Side-chain substitutions in an antibody against a Paenibacillus protein

The target is a SpoVT-AbrB domain-containing protein from Paenibacillus.

Target sequence: MLKELKIAIDKQQQVSVRTKDGEITVGLPKHSTDPERVKIYTPNEVVSVPLNEINHVMRIIGLPVK

Starting antibody Fv, numbered sequentially along its heavy (H:) and light (L:) chains: VH: QVQLQQSAAELARPGASVKMSCKASGYIFSLYNIHWVKQRPGQGLEWIGYIDLFDGKIEYNQNFKDKTTLTADKSSSTAYMQLNSLTSEDSAVYYCARLGKYGPNNYWGQGTLVTVSA VL: DIVLTQSPASLAVSLGQRATISCRASESLTRRGDIFLNWFQQTPGQPPKLLIYGASKLGSGVPARFSGSGSGTDFSLNIHPMEEDDTAMYFCQQSRLLPRTFGGGTKLEIK

Co-folded model of the target and the binder:
């Protein structure tokens, strides 16, 4: 699961991140200054998500930005 | 530019069912959850549940599990909520929304008024 | 379910003065450094609008005269200076646990 997140950060690919409570965040993942979190960049906001709350990561390749 | 457009007000008799819609635009529908919220006149807000448009998972507030059915049609970017076995307690405005948890993501439809009268 | 208790139920504040609304949760809204308390504003006939998320972070496009504070179980929404457009209902909401729950609301008006 975190392997997909690392690949997406390295390749600058968007992800869909699902947390354990079923909430979904979509955006470009980048490293956080807090090593236990990831930052997800959306067009209008930056969302900080705890890594230990992440249940699933899907890399989104070639998806158009709307 | 994110918009959630809800269907028109419903007038129904006790015991009937109604099905309302929430049409999404301005974003990729299948990547986000749609939440539903009830508000009775002059009262607070109650969370009904959500449908996960990515994998089809549905979470219900236990109080609404037997009252409501959440569905969606990805081809029309539309979420639906059906209310069954209507009583006067079901008279309310019903909202669909995209709600966030870790960020400020927050978009609401304009609401659908349901009126249940004998 | 997490119960949220708002006070006061109704508040009248003079233009330019400070309004303070409280929300108390039946259990902590903090988990691993995140605070899952939000504040919403609702004018009649309109859907709720997010003001504050994470107890203290401003929602998109929300004026800086709105501020939030608190942690654990005790939270406050502060409006200063009070403006005419702030006449509305205000709700706290928790997103830590399902079902998401809302406070009973506070009616705020110009004195």

All structures and binding effects here are computed predictions, not measurements.

Carrying L:p.Arg31Tyr, the binder is predicted to hold the target about as well as the starting design, our first baseline. The arginine, in CDR-L1, forms a salt bridge with target Glu53, whereas tyrosine only grazes that residue. H:Phe54 also picks up a contact with target His56, which may offset the loss. The baseline is unchanged.

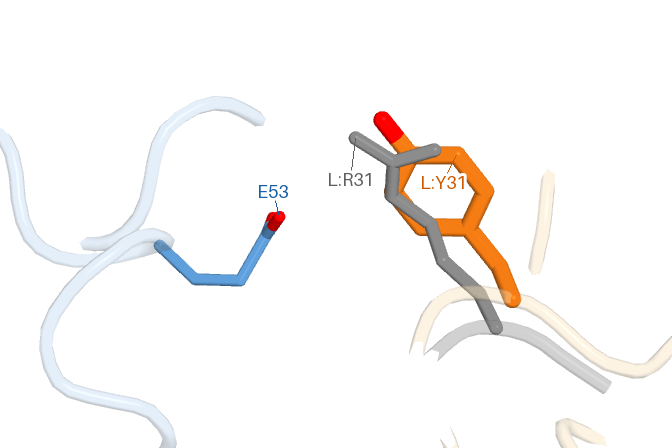
L:p.Arg31Tyr beside target Glu53, with the old side chain in gray, the new one in orange and the target in blue. Throughout, dashed lines are the polar contacts of just the one model drawn; the text follows the consensus of the predictions, so the two can differ.

The pair H:p.Leu31Tyr and H:p.Phe54Val weakens predicted affinity. In the baseline, H:Leu31 in CDR-H1 rests on target Val26 and Ile60, and H:Phe54 in CDR-H2 lies against target Met58. The variant has no reliable modelled pose. Enlarging one side chain and shrinking the other may spoil the fit to this hydrophobic surface, but their effects cannot be separated. Both are dropped.

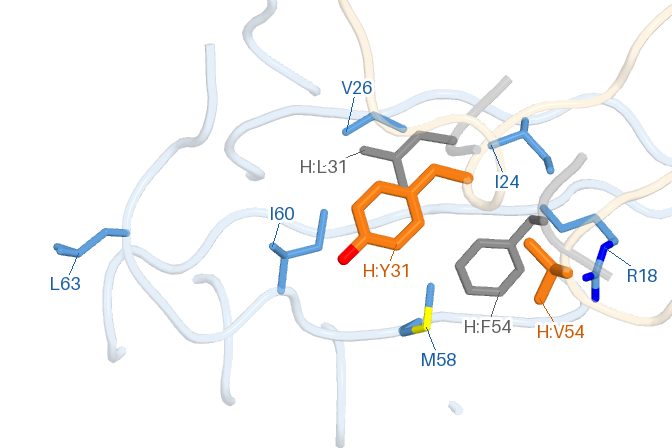
H:p.Leu31Tyr and H:p.Phe54Val near target Val26, Met58 and Ile60.

What L:p.Arg32Ser does to predicted binding is improve it greatly. This CDR-L1 arginine lies against target Asn52 and forms a salt bridge with Glu53. Serine instead hydrogen-bonds to Glu53, packs against it and Pro50, and uses its backbone to hydrogen-bond to target Arg37. A small polar residue probably lets the loop settle closer, and it removes a positive charge from the vicinity of Arg37. This becomes the baseline.

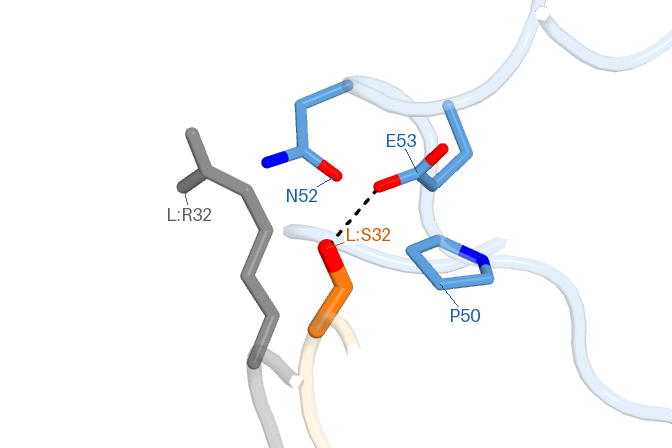
L:p.Arg32Ser with target Pro50, Asn52 and Glu53.

Together, H:p.Leu31Asp and H:p.Tyr102His seem to hurt predicted binding badly. The leucine contacts target Ile60, while the CDR-H3 tyrosine spreads across target Thr19, Val49 and Pro50. With both replaced, the binder cannot be placed with confidence. A carboxylate and a smaller, more polar ring are plausibly poor partners for these largely nonpolar surfaces, though either could be responsible. Neither is kept.

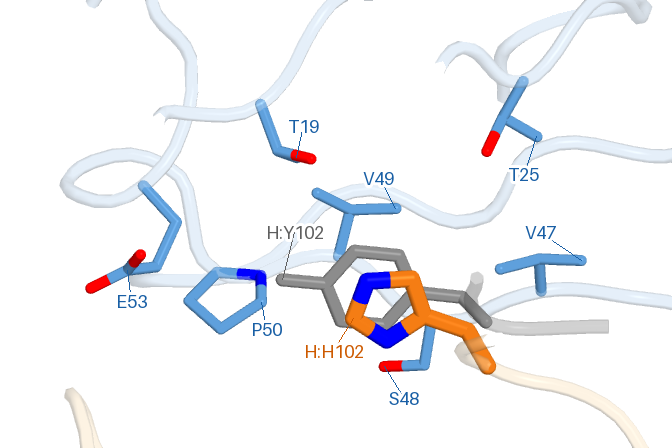
H:p.Tyr102His among target residues including Thr19, Val49 and Pro50.

Our model estimates that H:p.Ile28Thr makes little difference to binding. The CDR-H1 isoleucine leans on target Leu63, and the smaller threonine finds no lasting partner. That hydrophobic contact appears dispensable, and the baseline stays.

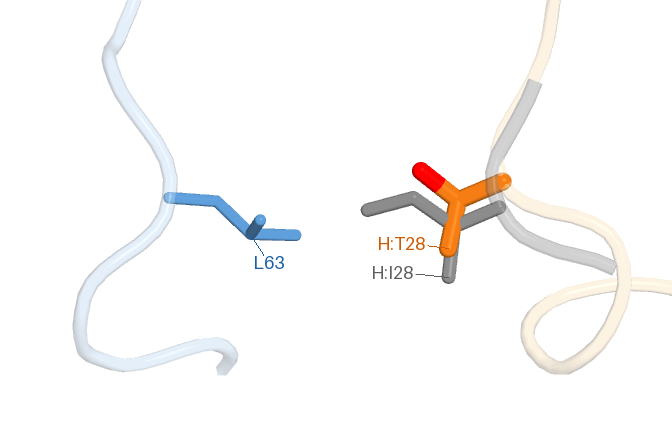
H:p.Ile28Thr near target Leu63.

With L:p.Arg31Lys, the modelled interaction is far weaker than the baseline's. Both side chains pack against target Glu53 and form a salt bridge with it, and lysine even avoids the arginine's close approach to the like-charged target Lys20. These contacts do not explain the drop. Arginine stays.

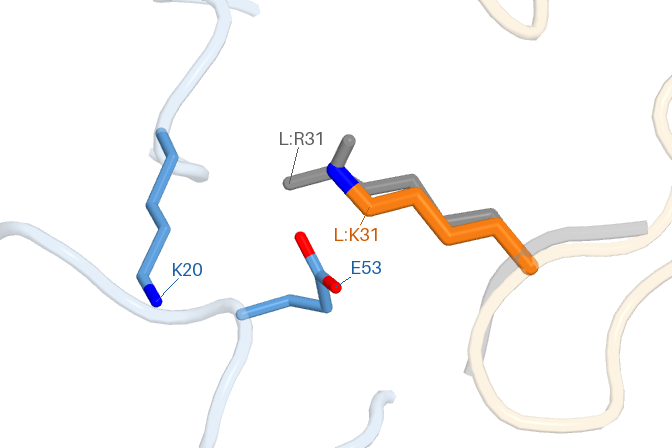
L:p.Arg31Lys with target Lys20 and Glu53.

H:p.Gly103Ser improves predicted affinity for the target. In CDR-H3, glycine only skims target Val47, and serine skims both Val47 and Thr42. Such light contact hardly accounts for the gain, though serine, being less flexible than glycine, might steady the loop. It joins the baseline.

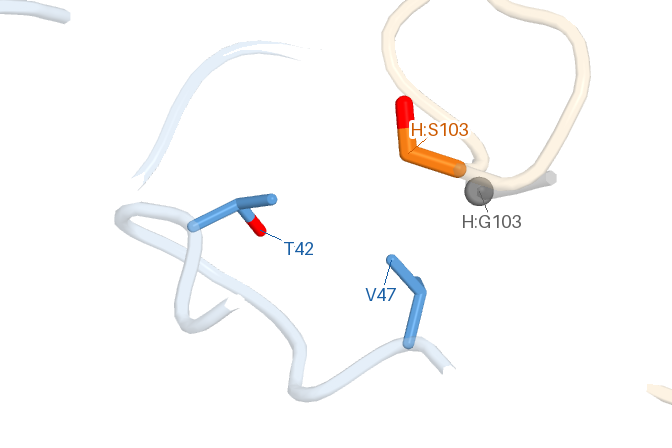
H:p.Gly103Ser near target Thr42 and Val47.

The computed effect of H:p.Tyr32Phe with H:p.Tyr50Asp is a sharp reduction in binding. Phenylalanine in CDR-H1 preserves the packing on target Val26 but lacks the hydroxyl to bond with the backbone of target Lys66. In CDR-H2, H:Tyr50 covers target Gly22 and hydrogen-bonds to the backbones of Asp21 and Gly22. Aspartate keeps none of this and puts negative charge near an acidic stretch. H:Asn33 and H:Tyr102 also lose some packing. The blame cannot be divided from this pair, and both tyrosines stay.

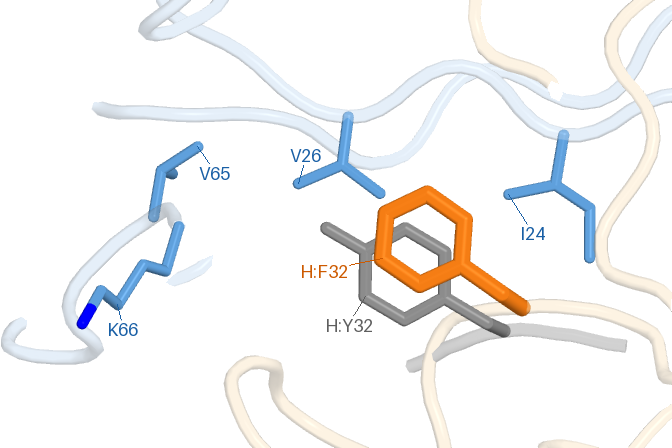
H:p.Tyr32Phe with target Ile24, Val26, Val65 and Lys66.

The H:p.Pro104Gly change seems to do almost nothing to predicted binding. The CDR-H3 proline rests against target Glu45. Glycine, which unlike proline has a backbone NH, makes a backbone hydrogen bond to it instead, and H:Asn105 gains a hydrogen bond to target Asn44. The new bonds may simply balance the lost packing and rigidity. The baseline does not change.

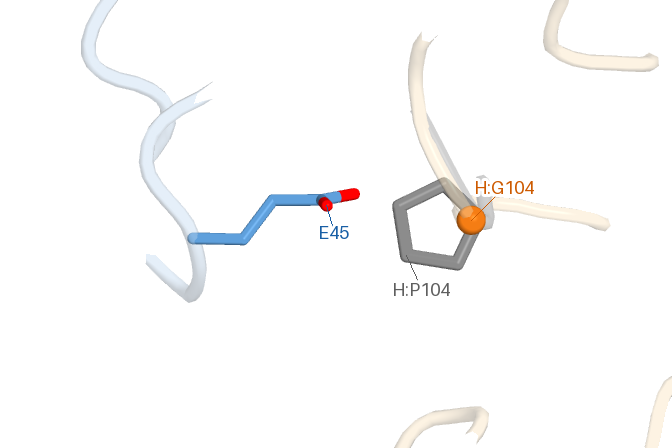
H:p.Pro104Gly beside target Glu45.

Our model estimates that combining H:p.Asp55Asn with H:p.Pro104Gly boosts binding. Glycine again trades packing for a backbone hydrogen bond to target Glu45. In CDR-H2, the aspartate has no steady partner, while asparagine lightly touches target Arg18. H:Lys101 loses its packing on target Asp21. Since glycine alone is neutral, the gain points to asparagine, by itself or in concert with glycine, although its faint contact does not show why. Both enter the baseline.

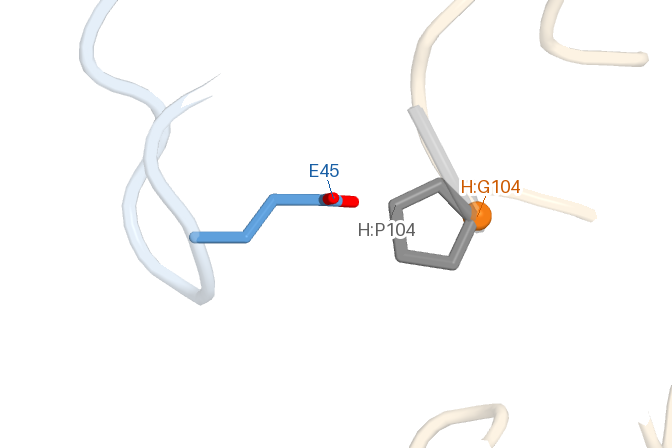
H:p.Pro104Gly, one of this trial's two substitutions, beside target Glu45.

Carrying H:p.Ser103Tyr and L:p.Leu98Phe, the binder is expected to bind much more weakly than the baseline. Serine only brushes target Glu45 and Val47, whereas tyrosine packs on Thr25 and Glu45 and hydrogen-bonds to the Ile24 backbone. In CDR-L3, phenylalanine extends leucine's contact with target Asp21 to Glu23. However, H:Tyr50 loses its packing on target Gly22, and H:Tyr102 slips off Val49. The added bulk may displace these existing contacts, but neither ring can be singled out. Both are discarded.

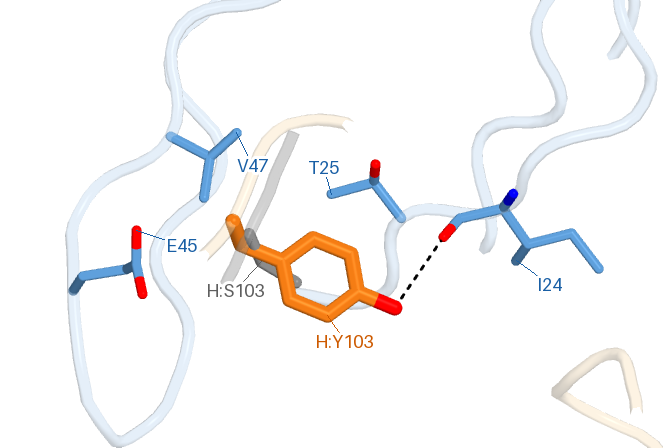
H:p.Ser103Tyr with target Ile24, Thr25, Glu45 and Val47.

H:p.Asn55Ser greatly weakens predicted affinity. Serine gives up the asparagine's light touch on target Arg18, while H:Lys101 regains packing on target Asp21. That is too little to explain so large a loss. With asparagine favored over both aspartate and serine, its neutral amide may help shape CDR-H2. It stays.

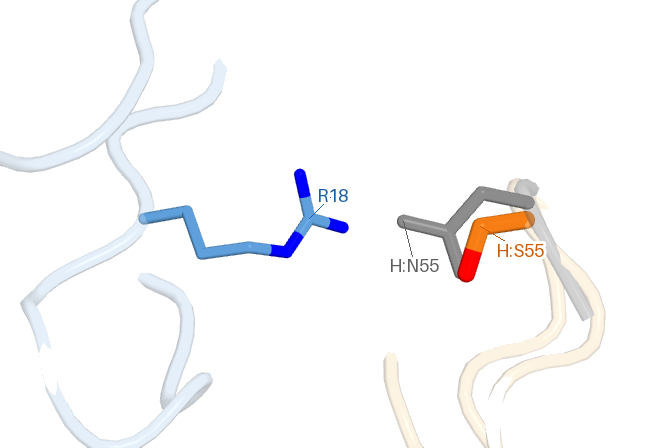
H:p.Asn55Ser near target Arg18.

What H:p.Ile28Thr does to modelled binding on the current baseline is essentially nothing. Isoleucine now only grazes target Leu63, and threonine grazes Pro64 instead. The position again looks peripheral, and isoleucine is retained.

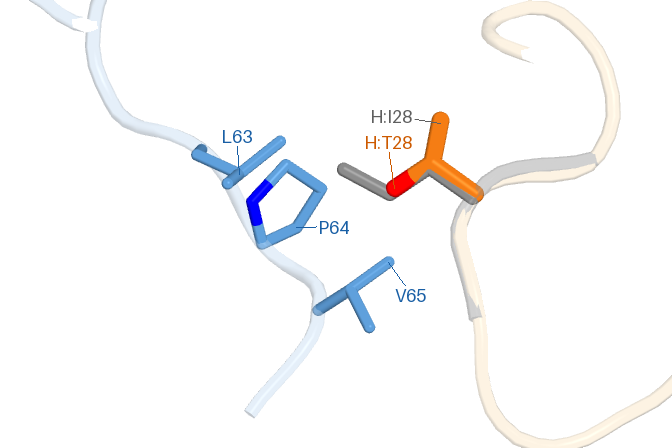
H:p.Ile28Thr near target Leu63, Pro64 and Val65.

The L:p.Arg31Lys change, made on this baseline, seems to hurt predicted binding severely. Lysine keeps the salt bridge to target Glu53 but no longer packs against it. Its neighbor L:Ser32 loses both its hydrogen bond and its packing with Glu53, and H:Asn33 comes away from target Ile24. Lysine may seat the loop poorly. Charge alone cannot be the explanation, since uncharged tyrosine is tolerated here in the starting design. Arginine remains.

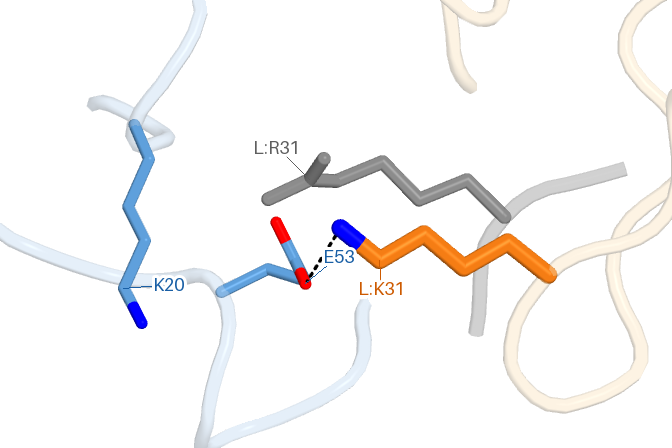
L:p.Arg31Lys with target Lys20 and Glu53.

Our model estimates that L:p.Ser95Asn leaves binding about where it is. Both small polar residues in CDR-L3 make only marginal contact with target Asp21. H:Lys101 gains packing on that aspartate without evident benefit, and the baseline stands.

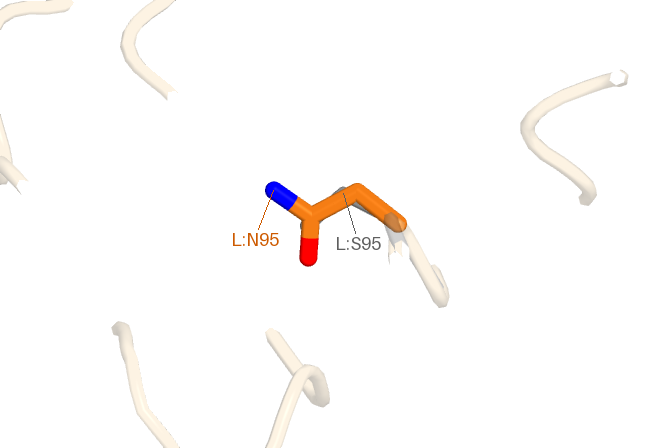
L:p.Ser95Asn, with no target residue close enough to be drawn.

With H:p.Tyr50Leu, the predicted interaction is much weaker than the baseline's. Tyrosine lies over target Gly22 and hydrogen-bonds to the Asp21 backbone, while leucine makes no lasting contact. Like the aspartate tried here earlier, it is shorter and lacks both ring and hydroxyl. Glycine leaves the target's backbone exposed, which probably suits a flat ring tipped with a hydrogen-bond donor. Tyrosine is kept.

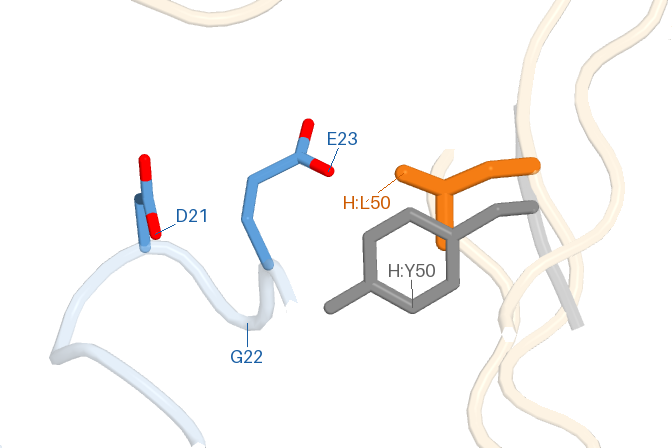
H:p.Tyr50Leu with target Asp21, Gly22 and Glu23.

H:p.Asn33Asp sharply lowers predicted affinity. The CDR-H1 asparagine hydrogen-bonds to the backbone of target Gly22 and packs on Ile24. Aspartate keeps the packing but loses the bond and brings its negative charge close to target Glu23. H:Tyr50 also loses its hold on target Asp21 and Gly22. Swapping a donor for a repelling charge appears to unsettle the whole patch, and the substitution is dropped.

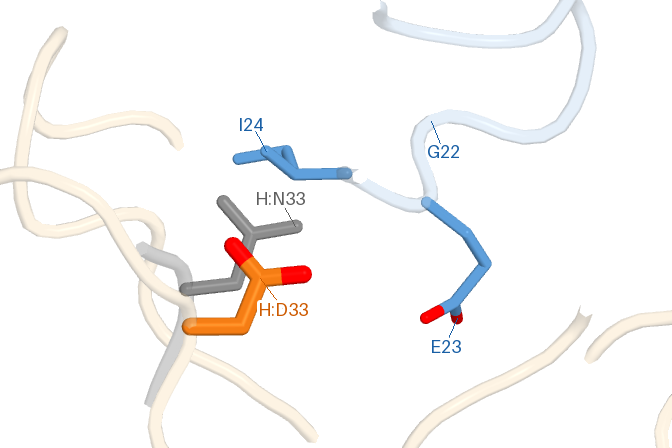
H:p.Asn33Asp with target Gly22, Glu23 and Ile24.

The best design overall carries L:p.Arg32Ser, H:p.Asp55Asn, H:p.Gly103Ser and H:p.Pro104Gly. It has a confidently modelled interface and is predicted to bind far better than the starting design.

Its sequence is: VH: QVQLQQSAAELARPGASVKMSCKASGYIFSLYNIHWVKQRPGQGLEWIGYIDLFNGKIEYNQNFKDKTTLTADKSSSTAYMQLNSLTSEDSAVYYCARLGKYSGNNYWGQGTLVTVSA VL: DIVLTQSPASLAVSLGQRATISCRASESLTRSGDIFLNWFQQTPGQPPKLLIYGASKLGSGVPARFSGSGSGTDFSLNIHPMEEDDTAMYFCQQSRLLPRTFGGGTKLEIK

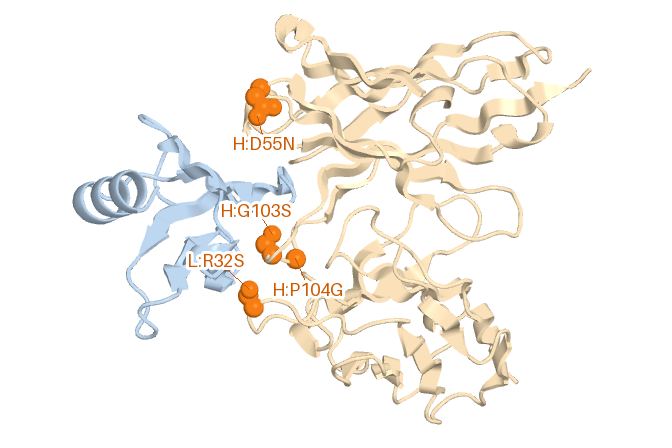
The final complex, with the target in pale blue, the binder in pale orange and side chains that differ from the start as orange spheres.

Against this target, the predictions favor neutral hydrogen-bond donors, H:Asn33 and H:Tyr50, facing the backbone of target Asp21 and Gly22. Around them, the modelled interface pairs opposite charges: H:Lys101 with target Asp21, L:Arg100 with Glu23, H:Asp52 with Arg18 and L:Asp34 with Arg37, although these pairs are never tested by substitution. Near target Glu53, the preference is for small, polar L:Ser32 beside L:Arg31.

The target's nonpolar surfaces are met by hydrophobic or aromatic side chains: H:Leu31 on Ile60, H:Tyr32 on Val26, H:Phe54 on Met58 and H:Tyr102 on Thr19, Val49 and Pro50. These are changed only in pairs, so their individual worth is uncertain. The predictions also favor H:Ser103 and H:Asn55, the latter tested alongside H:Gly104, which bonds to target Glu45. H:Ile28 and L:Ser95 tolerate the modest changes tried.

They argue against negative charge facing target Asp21 to Glu23, against removing the H:Tyr50 ring, and against adding aromatic bulk at H:103 and L:98 together. Even conservative-looking swaps, such as lysine at L:31 or serine at H:55, carry a large predicted cost.